# Designing a minibinder for a Rhizobium DUF6894 protein

A charged lysine stands out among the mostly nonpolar helix residues at this site on the target, a DUF6894 domain-containing protein from Rhizobium. Beside these helices runs an exposed strand. The 67-residue binder lays its second strand along that edge and its helix across the neighboring surface.

Target sequence: MSIFYFKTEDLDTVSLGDNGYDFPDLMSAIHEAKRLLAEMALDGIPEQSGKRLSVEVSNAQRIPIAKLSLELTISYAQT

Starting binder: MKKRRITMEFAKELKVGRNTLRLEMEIPLPEEEYSESEIERIRREGAELFEDLFDVVEEVFLRRIKQ

This is the structural model for those sequences.
């Protein structure tokens, strides 16, 4: 078990991920990062603007070791 | 020697008339921190996630165009 930190970003809102979480290994922490990204992406789909999301995974020393980014852009024609 | 980074990129776009939908996903990984099988697993599962997310967003997009 190792401690990992997750910093999330949703448009202009940043969560610094001050709490560490135990996972068996790095791949397990990456799976959690994917789950967090999917949760944020599906949480309300914007009507006229996109989403810019990221999840950054850091090790126990708070060194970034992975980042997952997602950008959704929607433009509807004006009538 | 610098650590190399492999970046997995997924992108898909749909245009219907003057309406557009684009989804992009990026997974930069330090190549030396992951085995070859771990990289392939991340790539495969990332592609599946990306396609699932695009399908959901596409459905919403198309419904909004019909309104």
């Amino acid at each position: 078990m190792s401690i990992f930190y997750f910093k999330t970003e949703d448009l202009d809102t940043v969560s610094l991920g001050d709490n560490g979480y135990d996972f068996p290994d790095l791949m397990s922490a990456i799976h959690e990062a994917k789950r967090l990204l999917a949760e944020m992406a599906l949480d309300g789909i914007p009507e006229q603007s996109g989403k810019r999301l990221s999840v950054e995974v850091s090790n126990a020393q708070r060194i970034p070791i992975a980042k997952l980014s997602l950008e959704l852009t929607i433009s509807y024609a004006q009538t | 020697m610098k650590k190399r980074r492999i970046t997995m990129e997924f992108a898909k776009e749909l245009k219907v008339g003057r309406n557009t939908l684009r989804l992009e996903m990026e997974i930069p990984l330090p190549e030396e921190e992951y085995s070859e099988s771990e990289i392939e697993r991340i790539r495969r599962e990332g592609a599946e996630l990306f396609e699932d997310l695009f399908d959901v967003v596409e459905e919403v997009f198309l419904r909004r165009i019909k309104q």

All structures and outcomes here are computed predictions, untested by experiment. Each trial mutates the parent, meaning the best binder so far.

## The helix, its approach loop and the paired strand

Trial 1 combines Y34I and L53W. Binder loop residue Y34 touches target L26 and I30, while helix residue L53 meets target L42. Where is the variant predicted to stand against the parent?

Result: Far behind. No reliable binding arrangement emerges. Tryptophan may crowd the helix face, or isoleucine may poorly replace the ring.

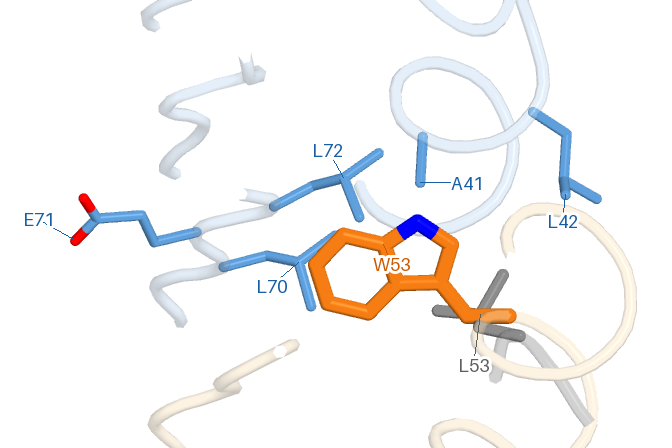
L53W, overlaid on the parent's pose near target L42, L70 and L72, with the old side chain gray, the new orange and target residues blue. Only one of the repeated predictions is pictured each time, with dashes for its possible hydrogen bonds; a bond that most other predictions lack is treated as absent in the text.

Trial 2 makes E24R. Binder strand residue E24 pairs backbones with target E71, bringing two negative charges close. True or false: the variant is predicted to outperform the parent.

Result: False, it underperforms. Although arginine looks like the complementary charge, the model cannot place this binder confidently. The contacts offer no explanation.

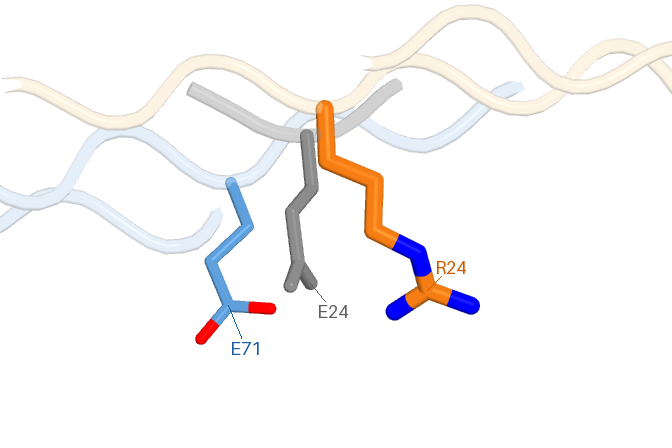
E24R beside target E71.

Trial 3 makes E38Q in the binder's helix, where E38 rests against target M27. Does the modelled variant hold on more tightly?

Result: Seemingly yes, and it becomes the parent. Q38 still touches M27, while binder Y34 loses target I30. A neutral amide may suit the nonpolar methionine better than a charge does.

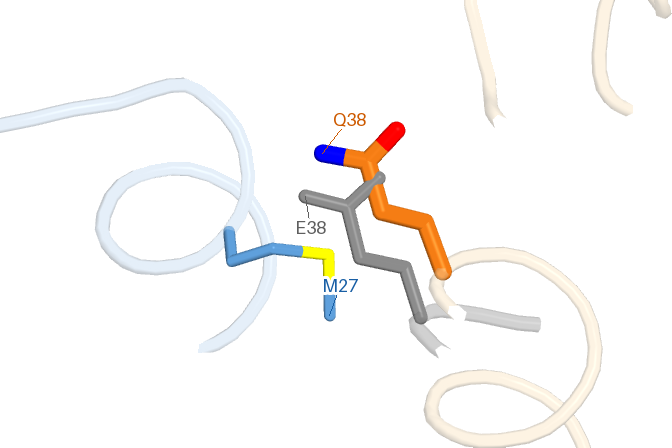
E38Q beside target M27.

Trial 4 combines L23R and E45W. Binder strand residue L23 lies against target L70 and L72. On the binder's helix, E45 hydrogen-bonds to target H31 and forms a salt bridge with target K34. How do the mutations alter the predicted interaction?

Result: It is diminished. The binder shifts position, and neither new residue keeps a consistent contact. Putting a charge among leucines and removing a salt bridge could each be costly.

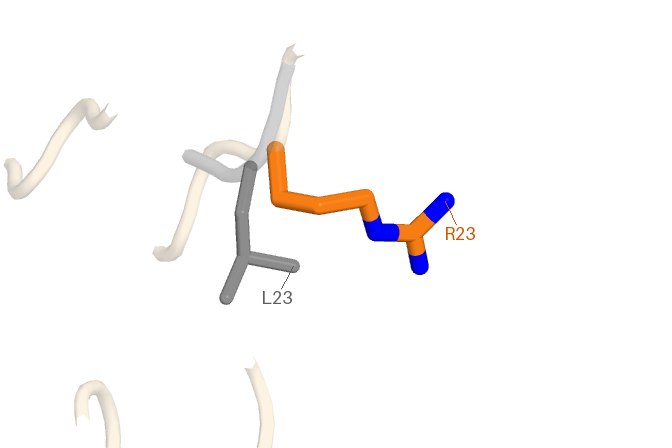
L23R, with the parent overlaid on the variant's pose and no target residue near enough to draw.

Trial 5 makes Y34F. The parent's Y34 touches target L26 and hydrogen-bonds to the backbone of target I65. Does this compromise predicted recognition?

Result: No, recognition is about the same, and the parent stays. F34 gives up the hydrogen bond but reaches both L26 and I30, while binder L53 loses target L70. These changes may offset one another.

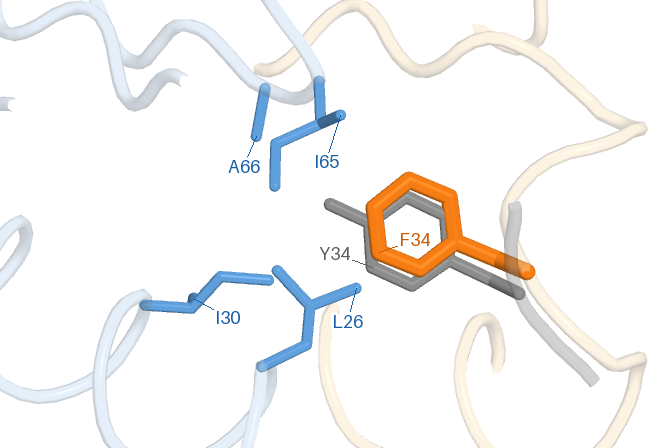
Y34F among target L26, I30, I65 and A66.

Trial 6 combines I42V and E45K in the binder's helix. I42 contacts target M27 and I30, and E45 engages target H31 and K34. Would the variant hurt the predicted grip?

Result: Yes, severely, leaving no dependable pose. Repulsion between the new lysine and target K34 is a plausible cause, although valine's share is unknown.

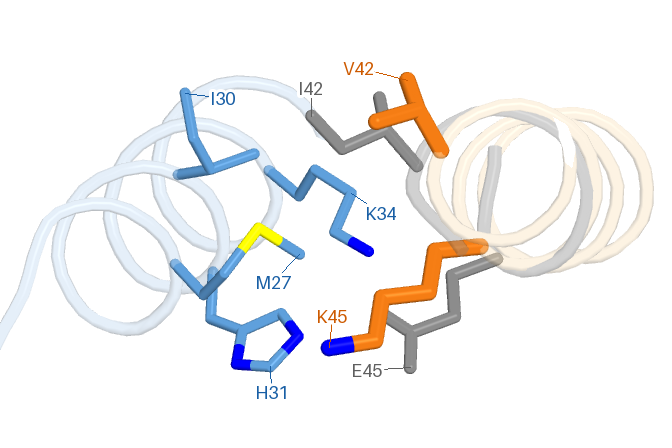
I42V and E45K, overlaid on the parent's pose near target M27, I30, H31 and K34.

## Along the strand edge and its flanks

Trial 7 combines E26R and V56I. Binder strand residue E26 pairs backbones with target S69, and helix residue V56 touches target L42. Where does predicted binding stand relative to the parent?

Result: Far behind, with no convincing complex. Isoleucine might crowd L42, or the charge reversal might be unfavorable; the trial cannot separate them.

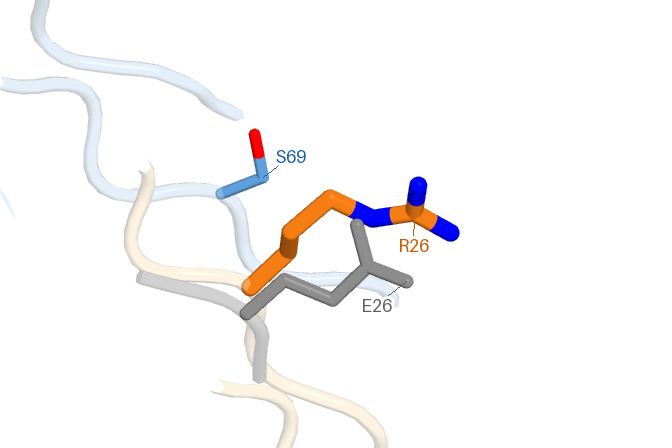
E26R, overlaid on the parent's pose beside target S69.

Trial 8 combines P30A and Y34F. P30, at the end of the binder's strand, rests on target I65, while Y34 touches target L26 and bonds to the I65 backbone. True or false: the variant is predicted to beat the parent.

Result: True, by a wide margin, and both mutations carry forward. A30 keeps the packing and adds a backbone hydrogen bond with I65, while F34 contacts L26 and I30. Binder P28 gains a backbone bond with target K67, and binder N19 and E33 gain packing on target A77 and I65, respectively.

Since Y34F alone changed little, P30A appears decisive, at least alongside F34. Proline lacks a backbone NH, so replacing it probably lets the strand pairing extend.

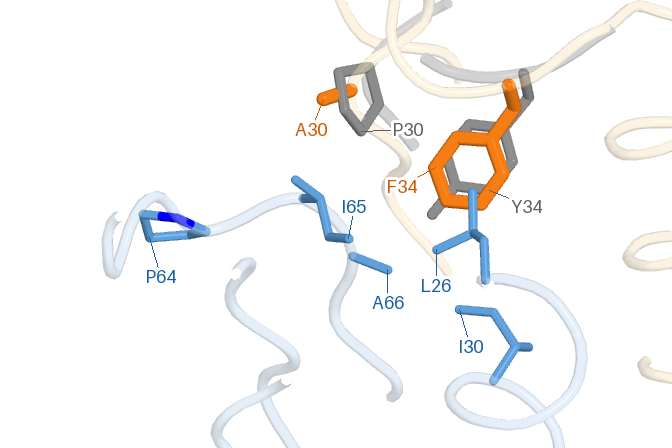
P30A and Y34F near target L26, I30, P64, I65 and A66.

Trial 9 combines P28V and I42T. Binder strand residue P28 both packs against target K67 and bonds to its backbone; helix residue I42 contacts target M27 and I30. Does the modelled variant hold on more tightly?

Result: Seemingly yes, making it the new parent. V28 retains only the backbone bond, T42 merely grazes its neighbors, and binder E45 loses its bond to target H31. These losses do not explain the gain. Valine's preference for strands may help, but neither mutation is tested alone.

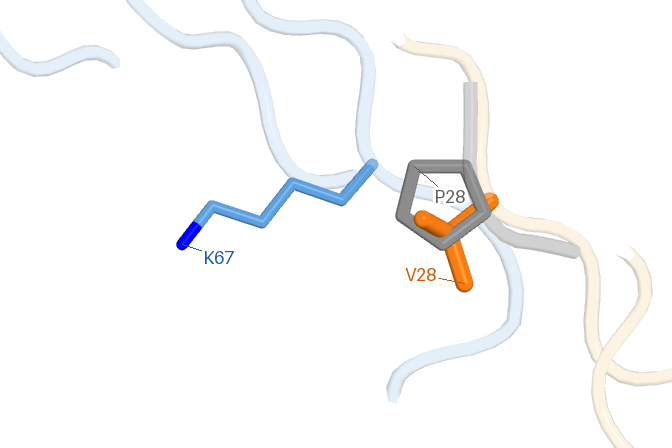
P28V beside target K67.

Trial 10 combines E26D and A30R. These binder strand positions pair backbones with target S69 and I65, respectively, and A30 also packs against I65. How is the predicted interaction altered?

Result: It is essentially unaltered, so the parent stays. All those contacts survive, probably because backbone bonds do not require these particular side chains.

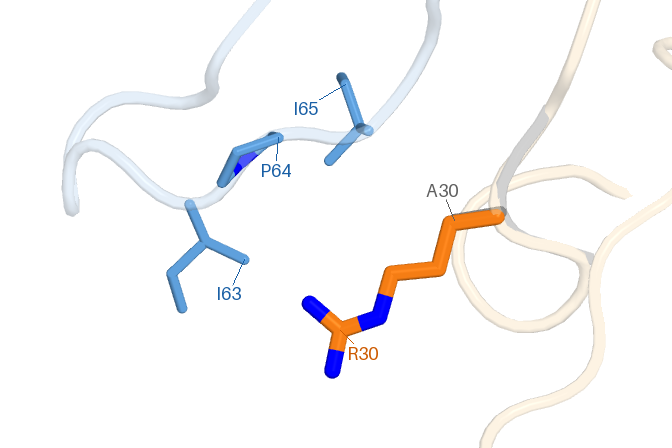
A30R near target I63, P64 and I65.

Trial 11 combines R18F and M25W. Binder loop residue R18 skims target S75 and A77, while strand residue M25 nestles against target L37 and L70. Is predicted recognition compromised?

Result: Yes, heavily. F18 gains packing on S75 and A77 and a backbone bond with S75, but W25 touches target I30 and L68 instead of methionine's partners. Binder L53 and V57 lose target L70 and L72, respectively. The bulky ring may be disrupting the nonpolar core.

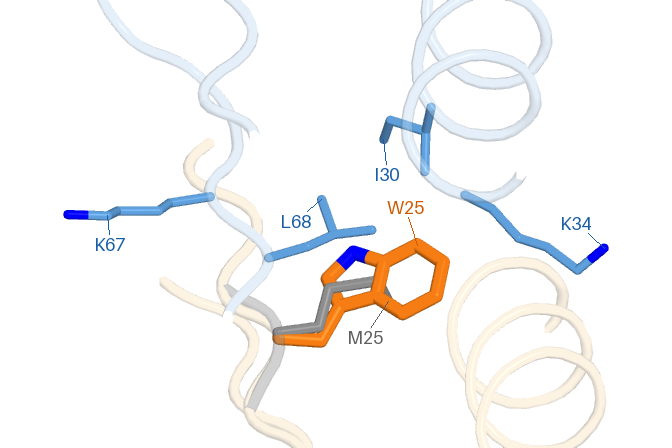
M25W near target I30, K34, K67 and L68, with the parent overlaid on the variant's pose.

Trial 12 combines A30M and L49H. Binder A30 pairs with and packs against target I65, and helix residue L49 leans on target K34. Would the variant hurt the predicted grip?

Result: Yes, it weakens. The binder repositions, with H49 touching target H31 and K34 and hydrogen-bonding to the latter, while M30 has no lasting contact. Since position 30 accommodated arginine, size alone seems an unlikely cause. Histidine may favor the shift, but it is not tested separately.

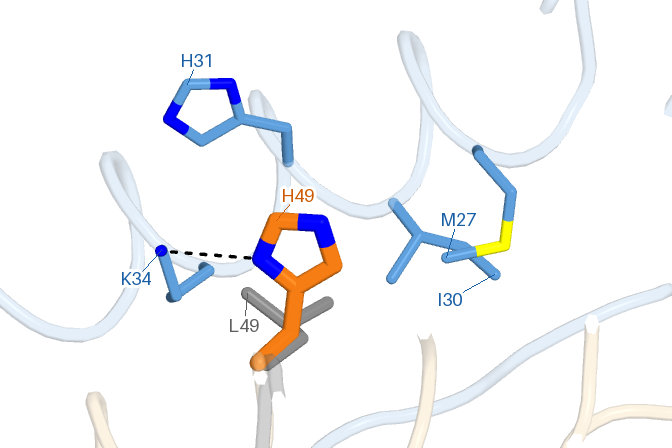
L49H near target M27, I30, H31 and K34, with the parent overlaid on the variant's pose.

## Around target I65 and the adjoining surfaces

Trial 13 makes E33M in the binder's loop, where E33 touches target I65. Where is the variant predicted to stand?

Result: Level with the parent, which is retained. M33 makes the same contact, suggesting that a more nonpolar side chain adds little here.

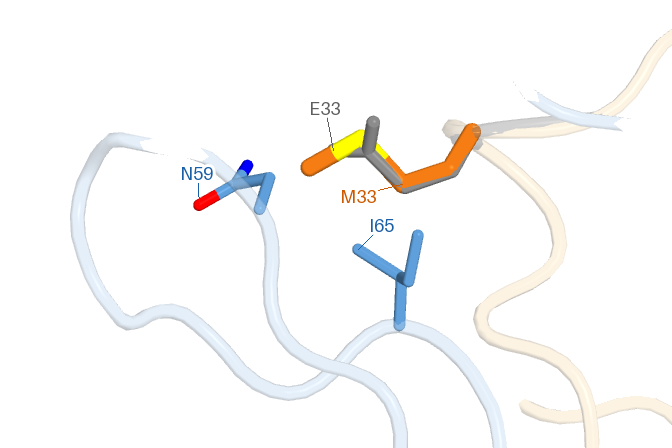
E33M near target N59 and I65.

Trial 14 combines E33Y and E45D. Binder E33 touches target I65, and binder E45 forms the salt bridge with target K34. True or false: the variant is predicted to outperform the parent.

Result: False, the two roughly tie, and the parent stays. Y33 contacts target I63 and I65, binder F34 also reaches I65, and D45 preserves the salt bridge. The shorter acid appears adequate, while the extra packing brings no net gain.

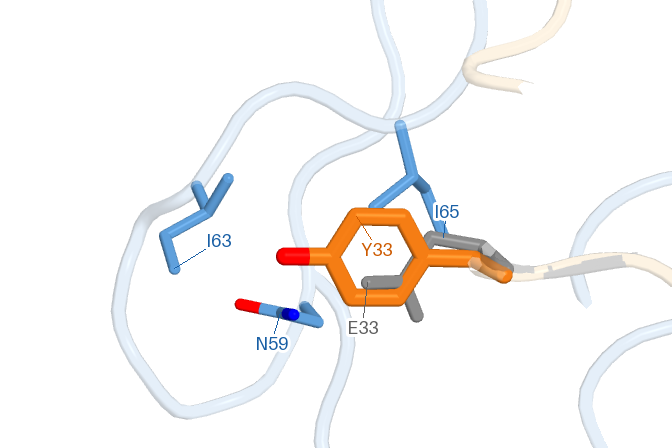
E33Y near target N59, I63 and I65.

Trial 15 makes E26L, where the binder's strand pairs with target S69. Does the modelled variant hold on more tightly?

Result: Seemingly not; its grip stays similar, and the parent remains. L26 keeps the backbone bond, suggesting that negative charge is dispensable here.

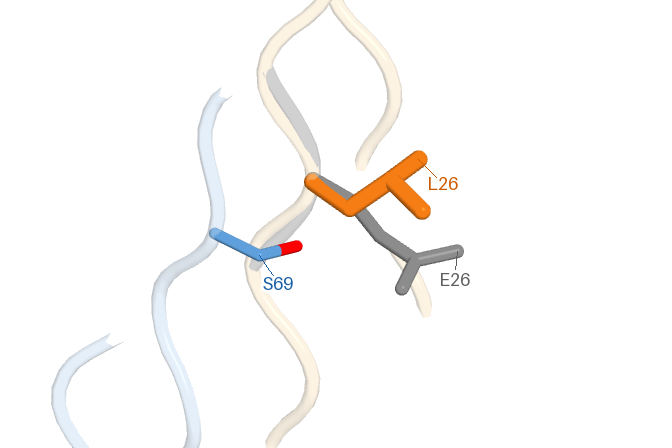
E26L beside target S69.

Trial 16 makes L29F. Binder strand residue L29 only brushes target I65 and A66. How does this alter the predicted interaction?

Result: It is diminished. F29 packs against A66, but the distant salt bridge between binder R64 and target E47 disappears. The larger ring may subtly change how the binder sits.

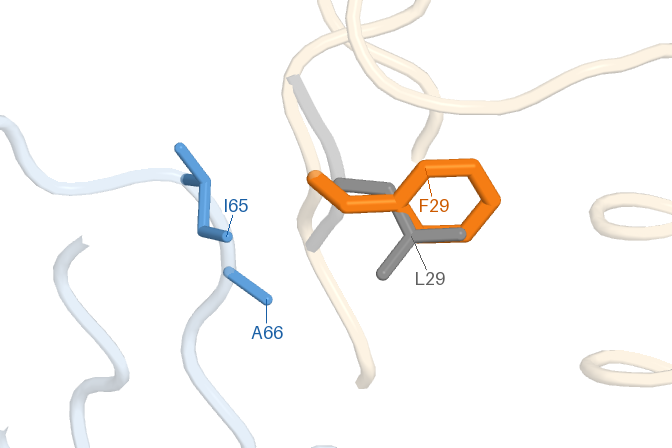
L29F near target I65 and A66.

Trial 17 combines E24R and V57A. Binder E24 pairs backbones with the like-charged target E71, and helix residue V57 contacts target I45 and L72. Is predicted recognition compromised?

Result: No, it is about the same, so the parent stands. R24 keeps the backbone bond and removes the like-charge pairing without forming a salt bridge. A57 scarcely reaches L72. The effects may cancel, or both may be small. Given trial 2, the effect of E24R seems to depend on the surrounding sequence.

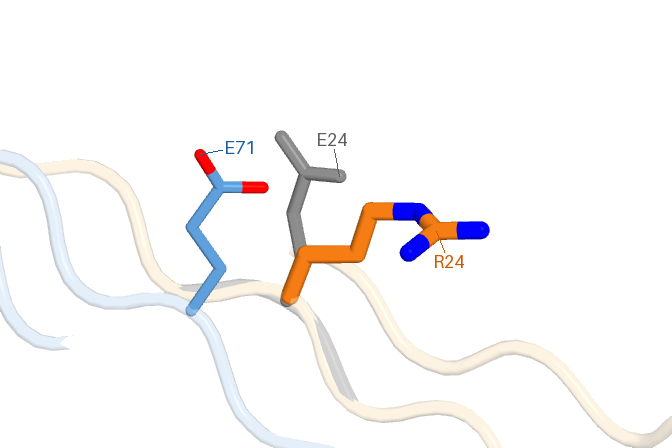
E24R next to target E71.

## What the target wants

The best design comes from trial 9 and carries P28V, P30A, Y34F, E38Q and I42T. It has a confidently modelled interface and is predicted to bind far better than the start.

Final binder: MKKRRITMEFAKELKVGRNTLRLEMEIVLAEEEFSESQIERTRREGAELFEDLFDVVEEVFLRRIKQ

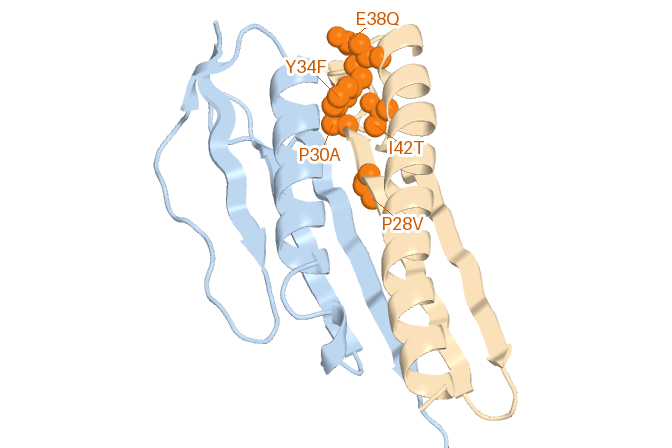
The final complex, with the target pale blue, the binder pale orange and mutated side chains as orange spheres.

The predictions favor continuous strand pairing: binder positions 20, 22, 24, 26, 28 and 30 bond to target S75, T73, E71, S69, K67 and I65. Position 30 needs a residue with a backbone NH, and position 26 accepts glutamate, aspartate or leucine.

Nonpolar side chains fill the interface. Binder L21, L23, M25 and I27 cover target I74, L72, L70, L68 and L37. Binder L53, V56, V57, V60 and F61 extend that surface across target L42, I45, P46 and Y76, and F34 meets target L26 and I30.

Among polar residues, the predictions favor neutral glutamine at binder position 38 beside target M27, an acid at 45 facing target K34, and R64 opposite target E47. Binder position 33 is permissive.

Avoid proline at binder position 30 and phenylalanine at 29. Tryptophan at 25, 45 or 53, arginine at 23 or 26, lysine at 45 and histidine at 49 also warrant caution, though each was tried only alongside another mutation. Added side-chain contacts are not enough by themselves: the largest predicted gain comes with longer backbone pairing.